Client: The target is the TfoX N-terminal domain-containing protein from Cellulomonas cellasea: MTTVAQLRKAALDLPEVEEGTHFGMVSFSIRGRGFAAVTEDGAVQLHMDDQDAELGLAAHPTAERLVRMGRPIGIRVPLADVGGQALNGLVHAAWRSRAPKRLAERAD

The starting nanobody, numbered sequentially along its chain, is: QVQLVESGGGLVQAGGSLRLSCAASGSISRLFSIGWYRQAPGKERELVAAILSANGGPYYADSVKGRFTISRDNAKNTVYLQMNSLKPEDTAVYYCAARSLTRRSDYWGQGTQVTVSS

In silico complex, binder last:
């Protein structure tokens, strides 16, 4: 249902977001800190606070927790399984997890 | 900023029902999530139920699944927790809480007491 084009719009509408590639994946970053990346199988990997990740996992049954070196870093959600408004919320949560606190507060 | 005010708590017999309300002042469309936590004396606060403001399905703790229902009335800027088949172990102070899309801190209400007698 949701496309890479919709993901791109949601991410680039946020302050200071840059699009790039990371190991061949379309990715989005804020001041050099990656917060979203599209995998080859059509999912998006999203950095998130643990509390936001828990809620995202509960709300989206096909989402998976991302863990690196024993630390949760966020969630992974198939784009086909998430609607556009839900995607906007998840992308915003990912961005704020990596954005400077001062900048995140201005976006409110 | 958002202010949250809970109401609807009280004393109820086991097996009974209560509906809690959380009225929000301010726009709840700028929240990532809003939901209910509870804390019994001497225990840690626990998440009971939550909804994502952007069309997420509800979350429920295992201990309340099938008995509690969270819902939202956007016109009234209010979130409800319908609590059915109440048990003495549901006795706690229930807090409405929200996470902002833009802040890392939560908003919290003052809490409402729910007491379930056997």
């Amino acid at each position: 249902m949701t496309t890479v084009a919709q993901l791109r719009k949601a991410a680039l509408d946020l302050p200071e977001v840059e699009e790039g590639t990371h190991f061949g994946m379309v990715s989005f970053s804020i001041r050099g800190r990656g917060f979203a990346a599209v995998t080859e199988d059509g999912a998006v990997q999203l950095h998130m606070d643990d509390q936001d990740a828990e809620l995202g996992l509960a709300a989206h049954p096909t989402a998976e927790r991302l863990v690196r070196m024993g630390r949760p870093i966020g969630i992974r959600v198939p784009l086909a399984d998430v609607g556009g408004q839900a995607l906007n919320g998840l992308v915003h949560a990912a961005w704020r997890s990596r954005a400077p606190k001062r900048l995140a507060e201005r976006a409110d | 900023q958002v202010q949250l005010v809970e109401s609807g708590g009280g004393l109820v017999q086991a097996g009974g029902s209560l509906r809690l309300s959380c009225a929000a002042s301010g726009s709840i469309s700028r929240l990532f999530s809003i939901g209910w936590y509870r804390q019994a004396p001497g225990k840690e606060r626990e998440l009971v139920a939550a909804i994502l403001s952007a069309n997420g399905g509800p979350y429920y703790a295992d201990s309340v699944k099938g008995r509690f229902t969270i819902s939202r009335d956007n016109a009234k800027n209010t979130v409800y927790l319908q609590m059915n088949s109440l048990k003495p172990e549901d006795t706690a102070v229930y807090y409405c809480a929200a996470r902002s899309l833009t802040r890392r801190s939560d908003y919290w209400g003052q809490g409402t007491q729910v007491t379930v007698s056997s």

Consultant: Every structure and binding effect here comes from computational prediction rather than laboratory measurement.

Client: Would L52I in CDR2 with R99Q in CDR3 make the binder better? The start has no reliable pose, so neither residue has known partners.

Consultant: Probably not; predicted binding is worse. The pose stays uncertain, so contacts cannot explain it, and the start remains the reference.

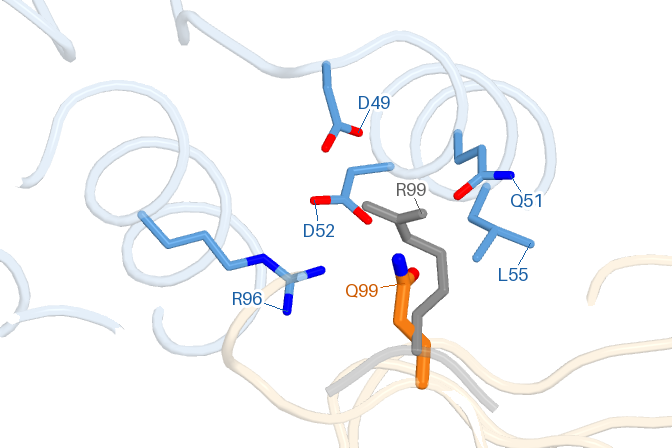
R99Q near target D49, D52 and R96, with the old side chain gray, the new one orange and target residues blue. Dashes in these pictures mark polar contacts in a single prediction; the description keeps to bonds found in a majority of the models.

Client: Is L52Y alone better, worse or the same as the reference?

Consultant: Worse, by prediction. Tyrosine is bulkier and more polar than leucine, but without a dependable pose I cannot say whether that matters.

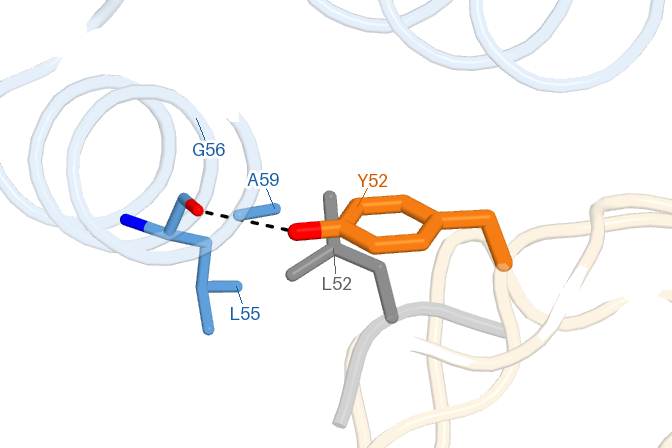
L52Y with target L55, G56 and A59.

Client: Is predicted binding worse or better with S33N in CDR1 and R99S together? Again, neither position has assigned contacts.

Consultant: The pair is predicted to be worse. It removes a positive charge, but no convincing pose emerges to show a cause.

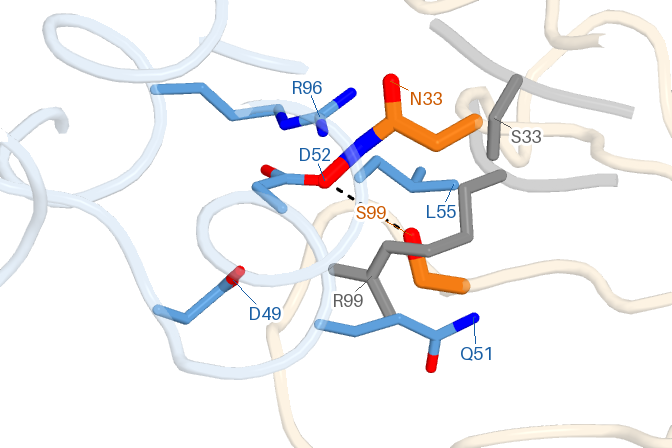
R99S and S33N with target D49, Q51, D52, L55 and R96.

Client: Is the target predicted to be bound less tightly after A54D and G57S, at two CDR2 positions without established partners?

Consultant: No, more tightly in the model, and this variant becomes the reference. A pose appears, with binder D54 against target Q85 and binder S57 grazing target A58 and A59. Serine may steady the loop by replacing flexible glycine, though neither mutation is isolated.

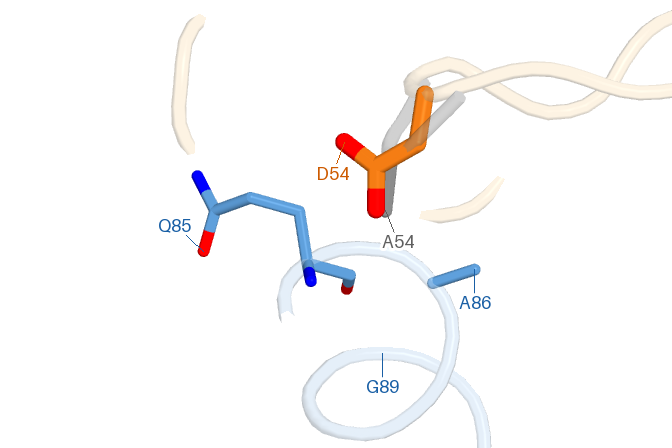
A54D with target Q85, A86 and G89.

Client: Would I28V with D54A make the binder better? I28 in CDR1 has no lasting target contact, while D54 rests on target Q85.

Consultant: Probably, yes; the predicted gain is large, and both carry forward. V28 also makes no lasting contact, and the restored alanine still meets target Q85, so that contact needs no charge. In CDR3, R99 now packs against target D52 and T102 against target W95, while L101's backbone hydrogen bond moves from target H92 to R96. Binder L52 and R103 each lose a contact. CDR3 may be seated better, but I cannot divide the credit.

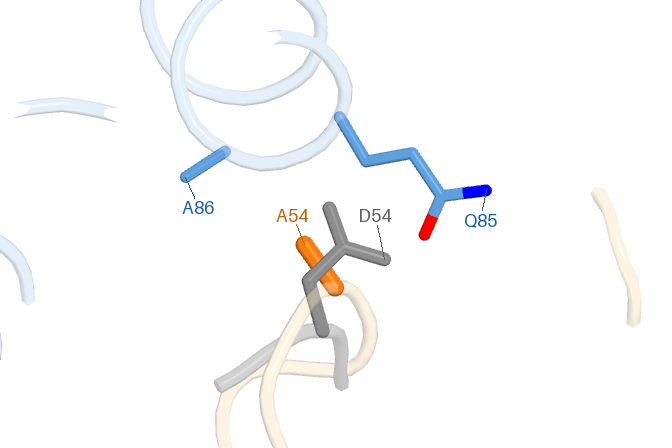
D54A with target Q85 and A86.

Client: Is R99Q with R104G better, worse or the same? In CDR3, R99 forms salt bridges with target D49 and D52, and R104 hydrogen-bonds to the backbone of target R96 and A99.

Consultant: Far worse in the prediction, with no reliable pose left. Glutamine cannot form salt bridges and glycine has no side chain to donate hydrogen bonds, so either loss could be responsible.

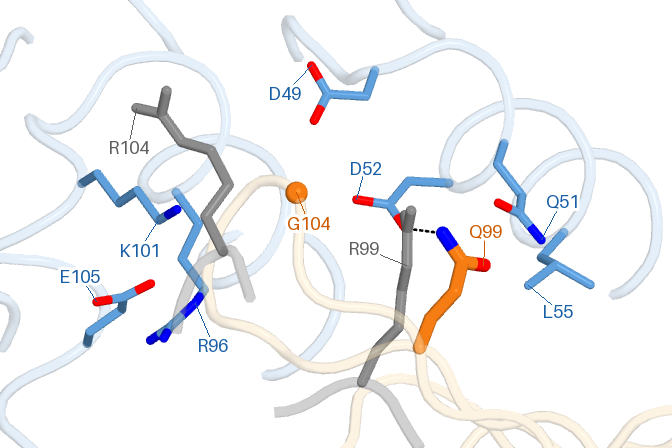
R99Q and R104G with target D49, D52, R96, K101 and E105.

Client: Is modelled binding worse or better with D106K? That CDR3 aspartate has no persistent contact with the target.

Consultant: Predicted binding is much better, making this the new reference. K106 hydrogen-bonds to target Q51. Binder R99 trades packing on target Q51 for R96, binder R104 gains packing on target A104, and binder Y107 on target D108. Q51 lies near the acidic D49 and D52, so replacing a negative charge with a long, positive donor plausibly suits this patch.

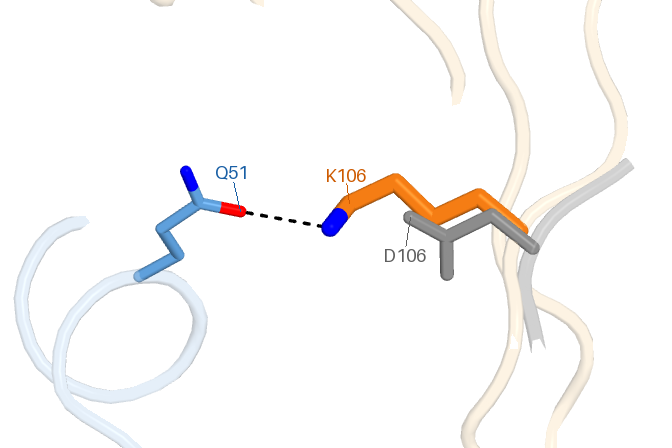
D106K with target Q51.

Client: Is the target expected to be bound less tightly after F32Y and R104G? F32 in CDR1 lies against target D52, G89 and A93, while R104 engages target R96, A99 and A104.

Consultant: Yes, far less tightly, the model says, and the pose shifts. Y32 hydrogen-bonds to target H60 and touches L90, while G104's backbone bonds to target H92. Binder Y37 loses its bond to target Q51. The added hydroxyl may not fit phenylalanine's site, or losing arginine may release CDR3.

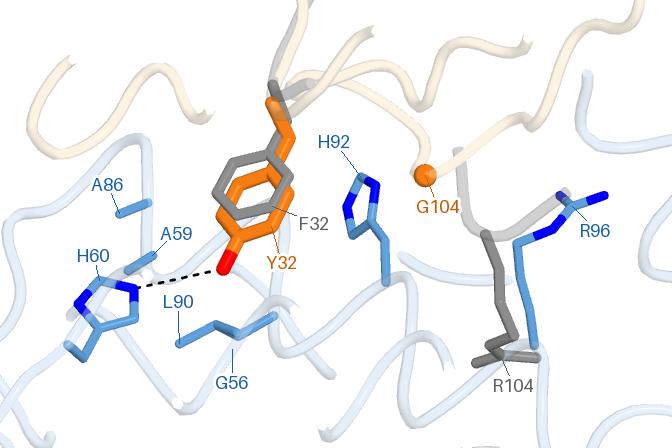
F32Y and R104G with target H60, L90, H92 and R96, the old binder laid onto the new pose.

Client: Would S100D with Y107H make the binder better? Both CDR3 residues hydrogen-bond to target D108, and S100's backbone also bonds to target R96.

Consultant: Probably not; it looks much worse, and the predicted pose becomes unreliable. Aspartate could repel target D108, and the shorter histidine might not reach it.

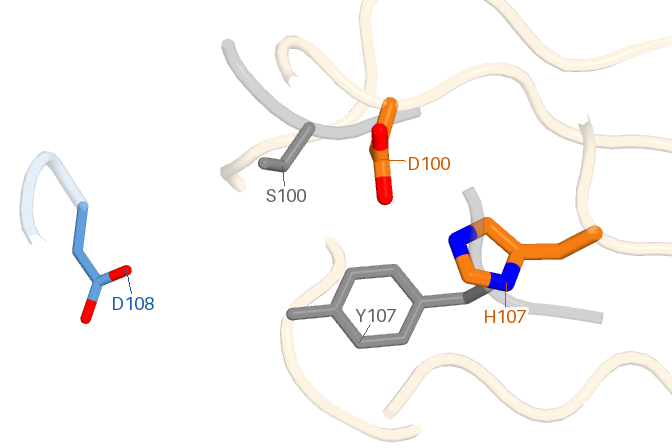
S100D and Y107H with target D108.

Client: Is Y107R better, worse or the same? The tyrosine packs against target D108 as well as bonding to it.

Consultant: Worse, as modelled. R107 holds no steady contact, although binder T102 and R103 gain backbone partners in target A107 and E105. Opposite charge alone apparently cannot replace tyrosine's fit.

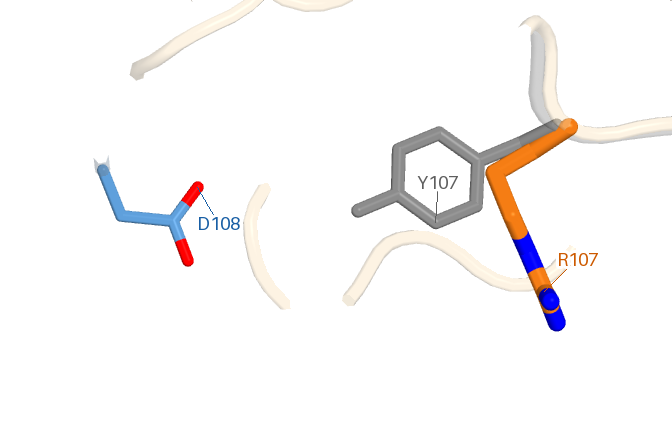
Y107R with target D108.

Client: Is computed binding worse or better with R103Y? This CDR3 arginine rests against target E105.

Consultant: Much worse by prediction, with no trustworthy pose. A flexible, positive side chain probably suits the neighboring glutamate better than a neutral ring does.

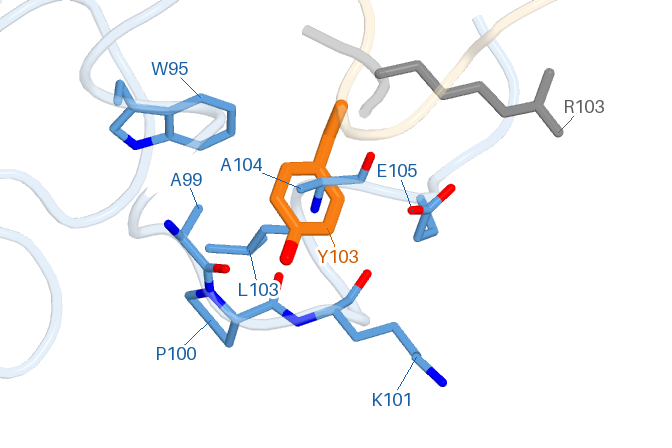
R103Y with target W95, A104 and E105, the variant laid onto the earlier design's pose.

Client: Is the target predicted to be bound less tightly after R99K? Besides its salt bridges, R99 packs against target D52 and R96, despite sharing the latter's charge.

Consultant: Yes, less tightly in the prediction. Lysine keeps both salt bridges but stops packing on target D52. Binder F32 gains contact with target R96, while binder R104 and Y107 lose packing on target R96 and D108. Arginine's broad, flat tip probably contributes shape as well as charge.

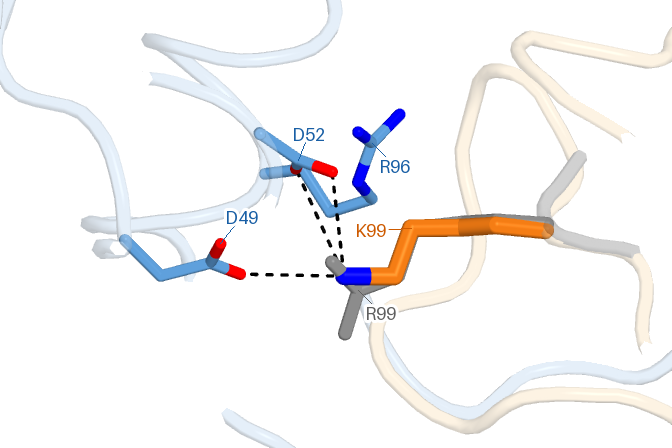
R99K with target D49, D52 and R96.

Client: Would N55Y with S100Y make the binder better? N55 in CDR2 only brushes target A59 and H60, and S100 bonds to target R96 and D108.

Consultant: Probably not; predicted binding is far worse. Y55 gains a hydrogen bond to target H60 and packs against H60 and A86. Y100 keeps the backbone bond to target R96, but neither it nor binder Y107 bonds to target D108. Binder S57 and R99 also lose packing. Added bulk at either site may disturb more than it contributes.

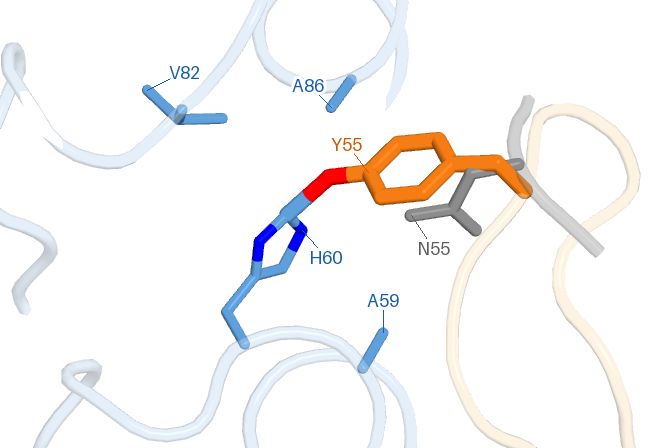
N55Y with target A59, H60, V82 and A86.

Client: Is L101M with S105A better, worse or the same? In CDR3, L101 lies against target H92 and bonds through its backbone to R96, while S105 hydrogen-bonds to target E105.

Consultant: Far worse in the model, and the pose is no longer dependable. Alanine lacks serine's hydroxyl and methionine lacks leucine's branched shape; either might matter.

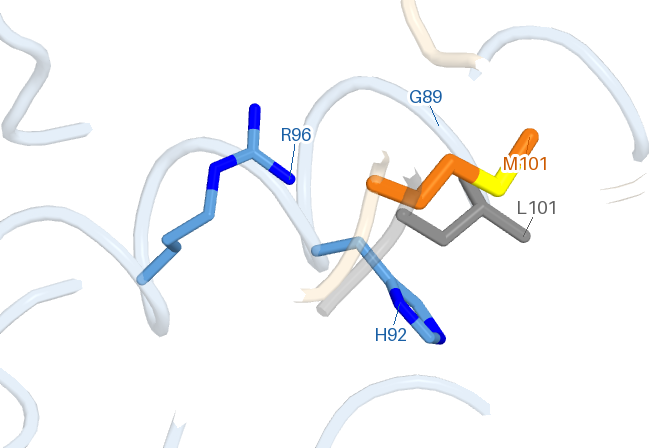
L101M with target G89, H92 and R96.

Client: Is predicted binding worse or better with L101E and R103H? The current side chains meet target H92 and E105, respectively.

Consultant: The prediction is much worse, without a credible pose. A hydrophobic residue becomes charged and a positive one mostly neutral, which could weaken both contacts.

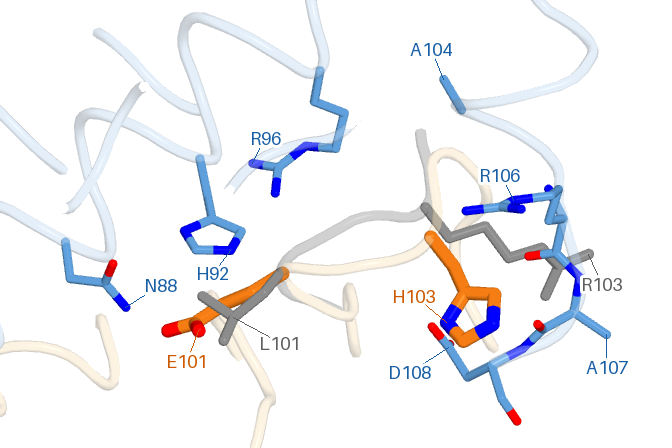
L101E and R103H with target H92, R96 and A104, the variant laid onto the earlier design's pose.

Client: Is the target expected to be bound less tightly after Y107F, which removes the hydroxyl from the tyrosine touching target D108?

Consultant: Yes, less tightly, as computed. F107 has no stable contact despite keeping the ring. Together with Y107R, this suggests the site needs a hydrogen-bond donor positioned as tyrosine's is.

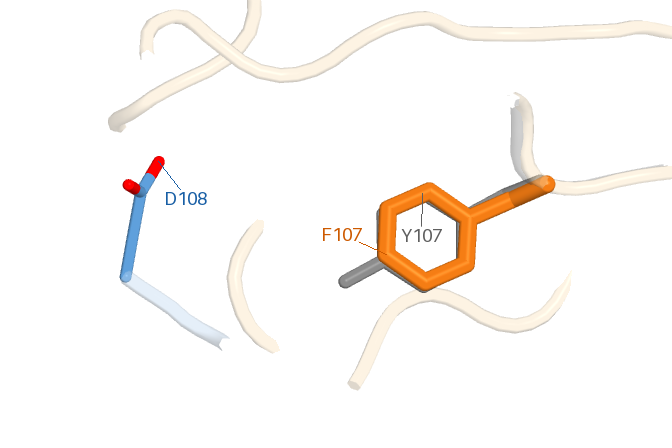
Y107F with target D108.

Client: Would P58K with R103N make the binder better? P58 in CDR2 just grazes target A58, and R103 sits against target E105.

Consultant: Probably not; it looks far worse, with no reliable predicted pose. Losing proline may loosen CDR2. Every replacement of R103 also removes its full positive charge and fares badly, though only R103Y isolates that position.

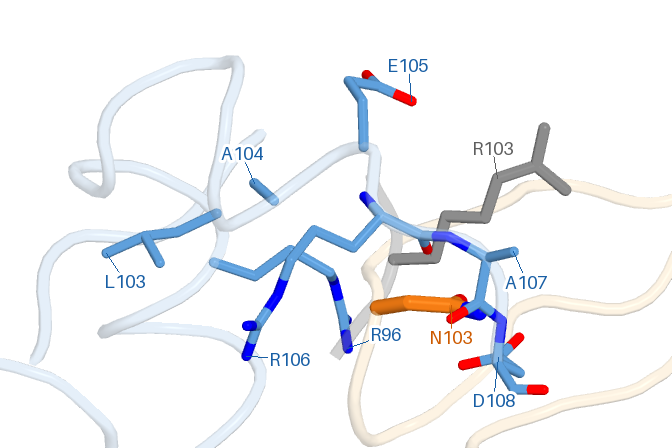
R103N with target R96, A104 and E105, the variant laid onto the earlier design's pose.

Client: Which design is best overall?

Consultant: The one carrying I28V, G57S and D106K, predicted to bind far better than the start and with a confident interface: QVQLVESGGGLVQAGGSLRLSCAASGSVSRLFSIGWYRQAPGKERELVAAILSANGSPYYADSVKGRFTISRDNAKNTVYLQMNSLKPEDTAVYYCAARSLTRRSKYWGQGTQVTVSS

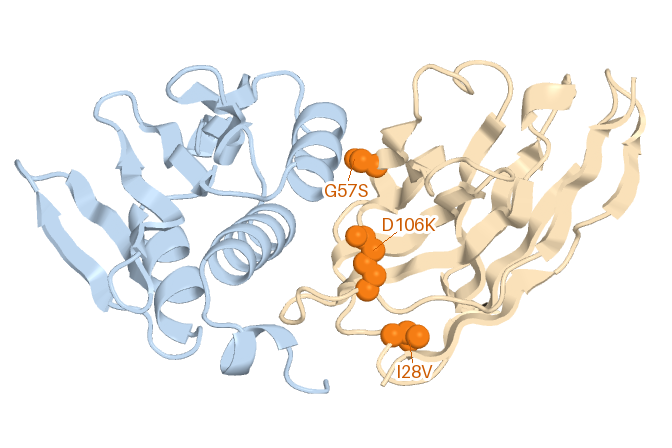
The whole final complex, with the target pale blue, the binder pale orange and side chains that differ from the start as orange spheres.

Client: What does this target want from a binder?

Consultant: The predictions favor a positively charged CDR3 with well-placed hydrogen-bond donors. On the binder, that means arginine at 99 for target D49 and D52, lysine at 106 for target Q51, arginine at 103 beside target E105, and tyrosine at 107 for target D108. Single mutations support each choice.

With less certainty, since they change only in pairs, the predictions favor keeping binder R104 for the target's backbone, S100 and S105 for its acidic tail, and hydrophobic F32 and L101 against its helices. Small A54 and S57 accompany L52 and Y59 on the binder's CDR2 face, which meets target Q85, A59 and L55.

The predictions argue against stripping CDR3's arginines, adding acidic residues to that loop, or assuming that similar side chains, such as lysine for arginine or phenylalanine for tyrosine, will fit equally well.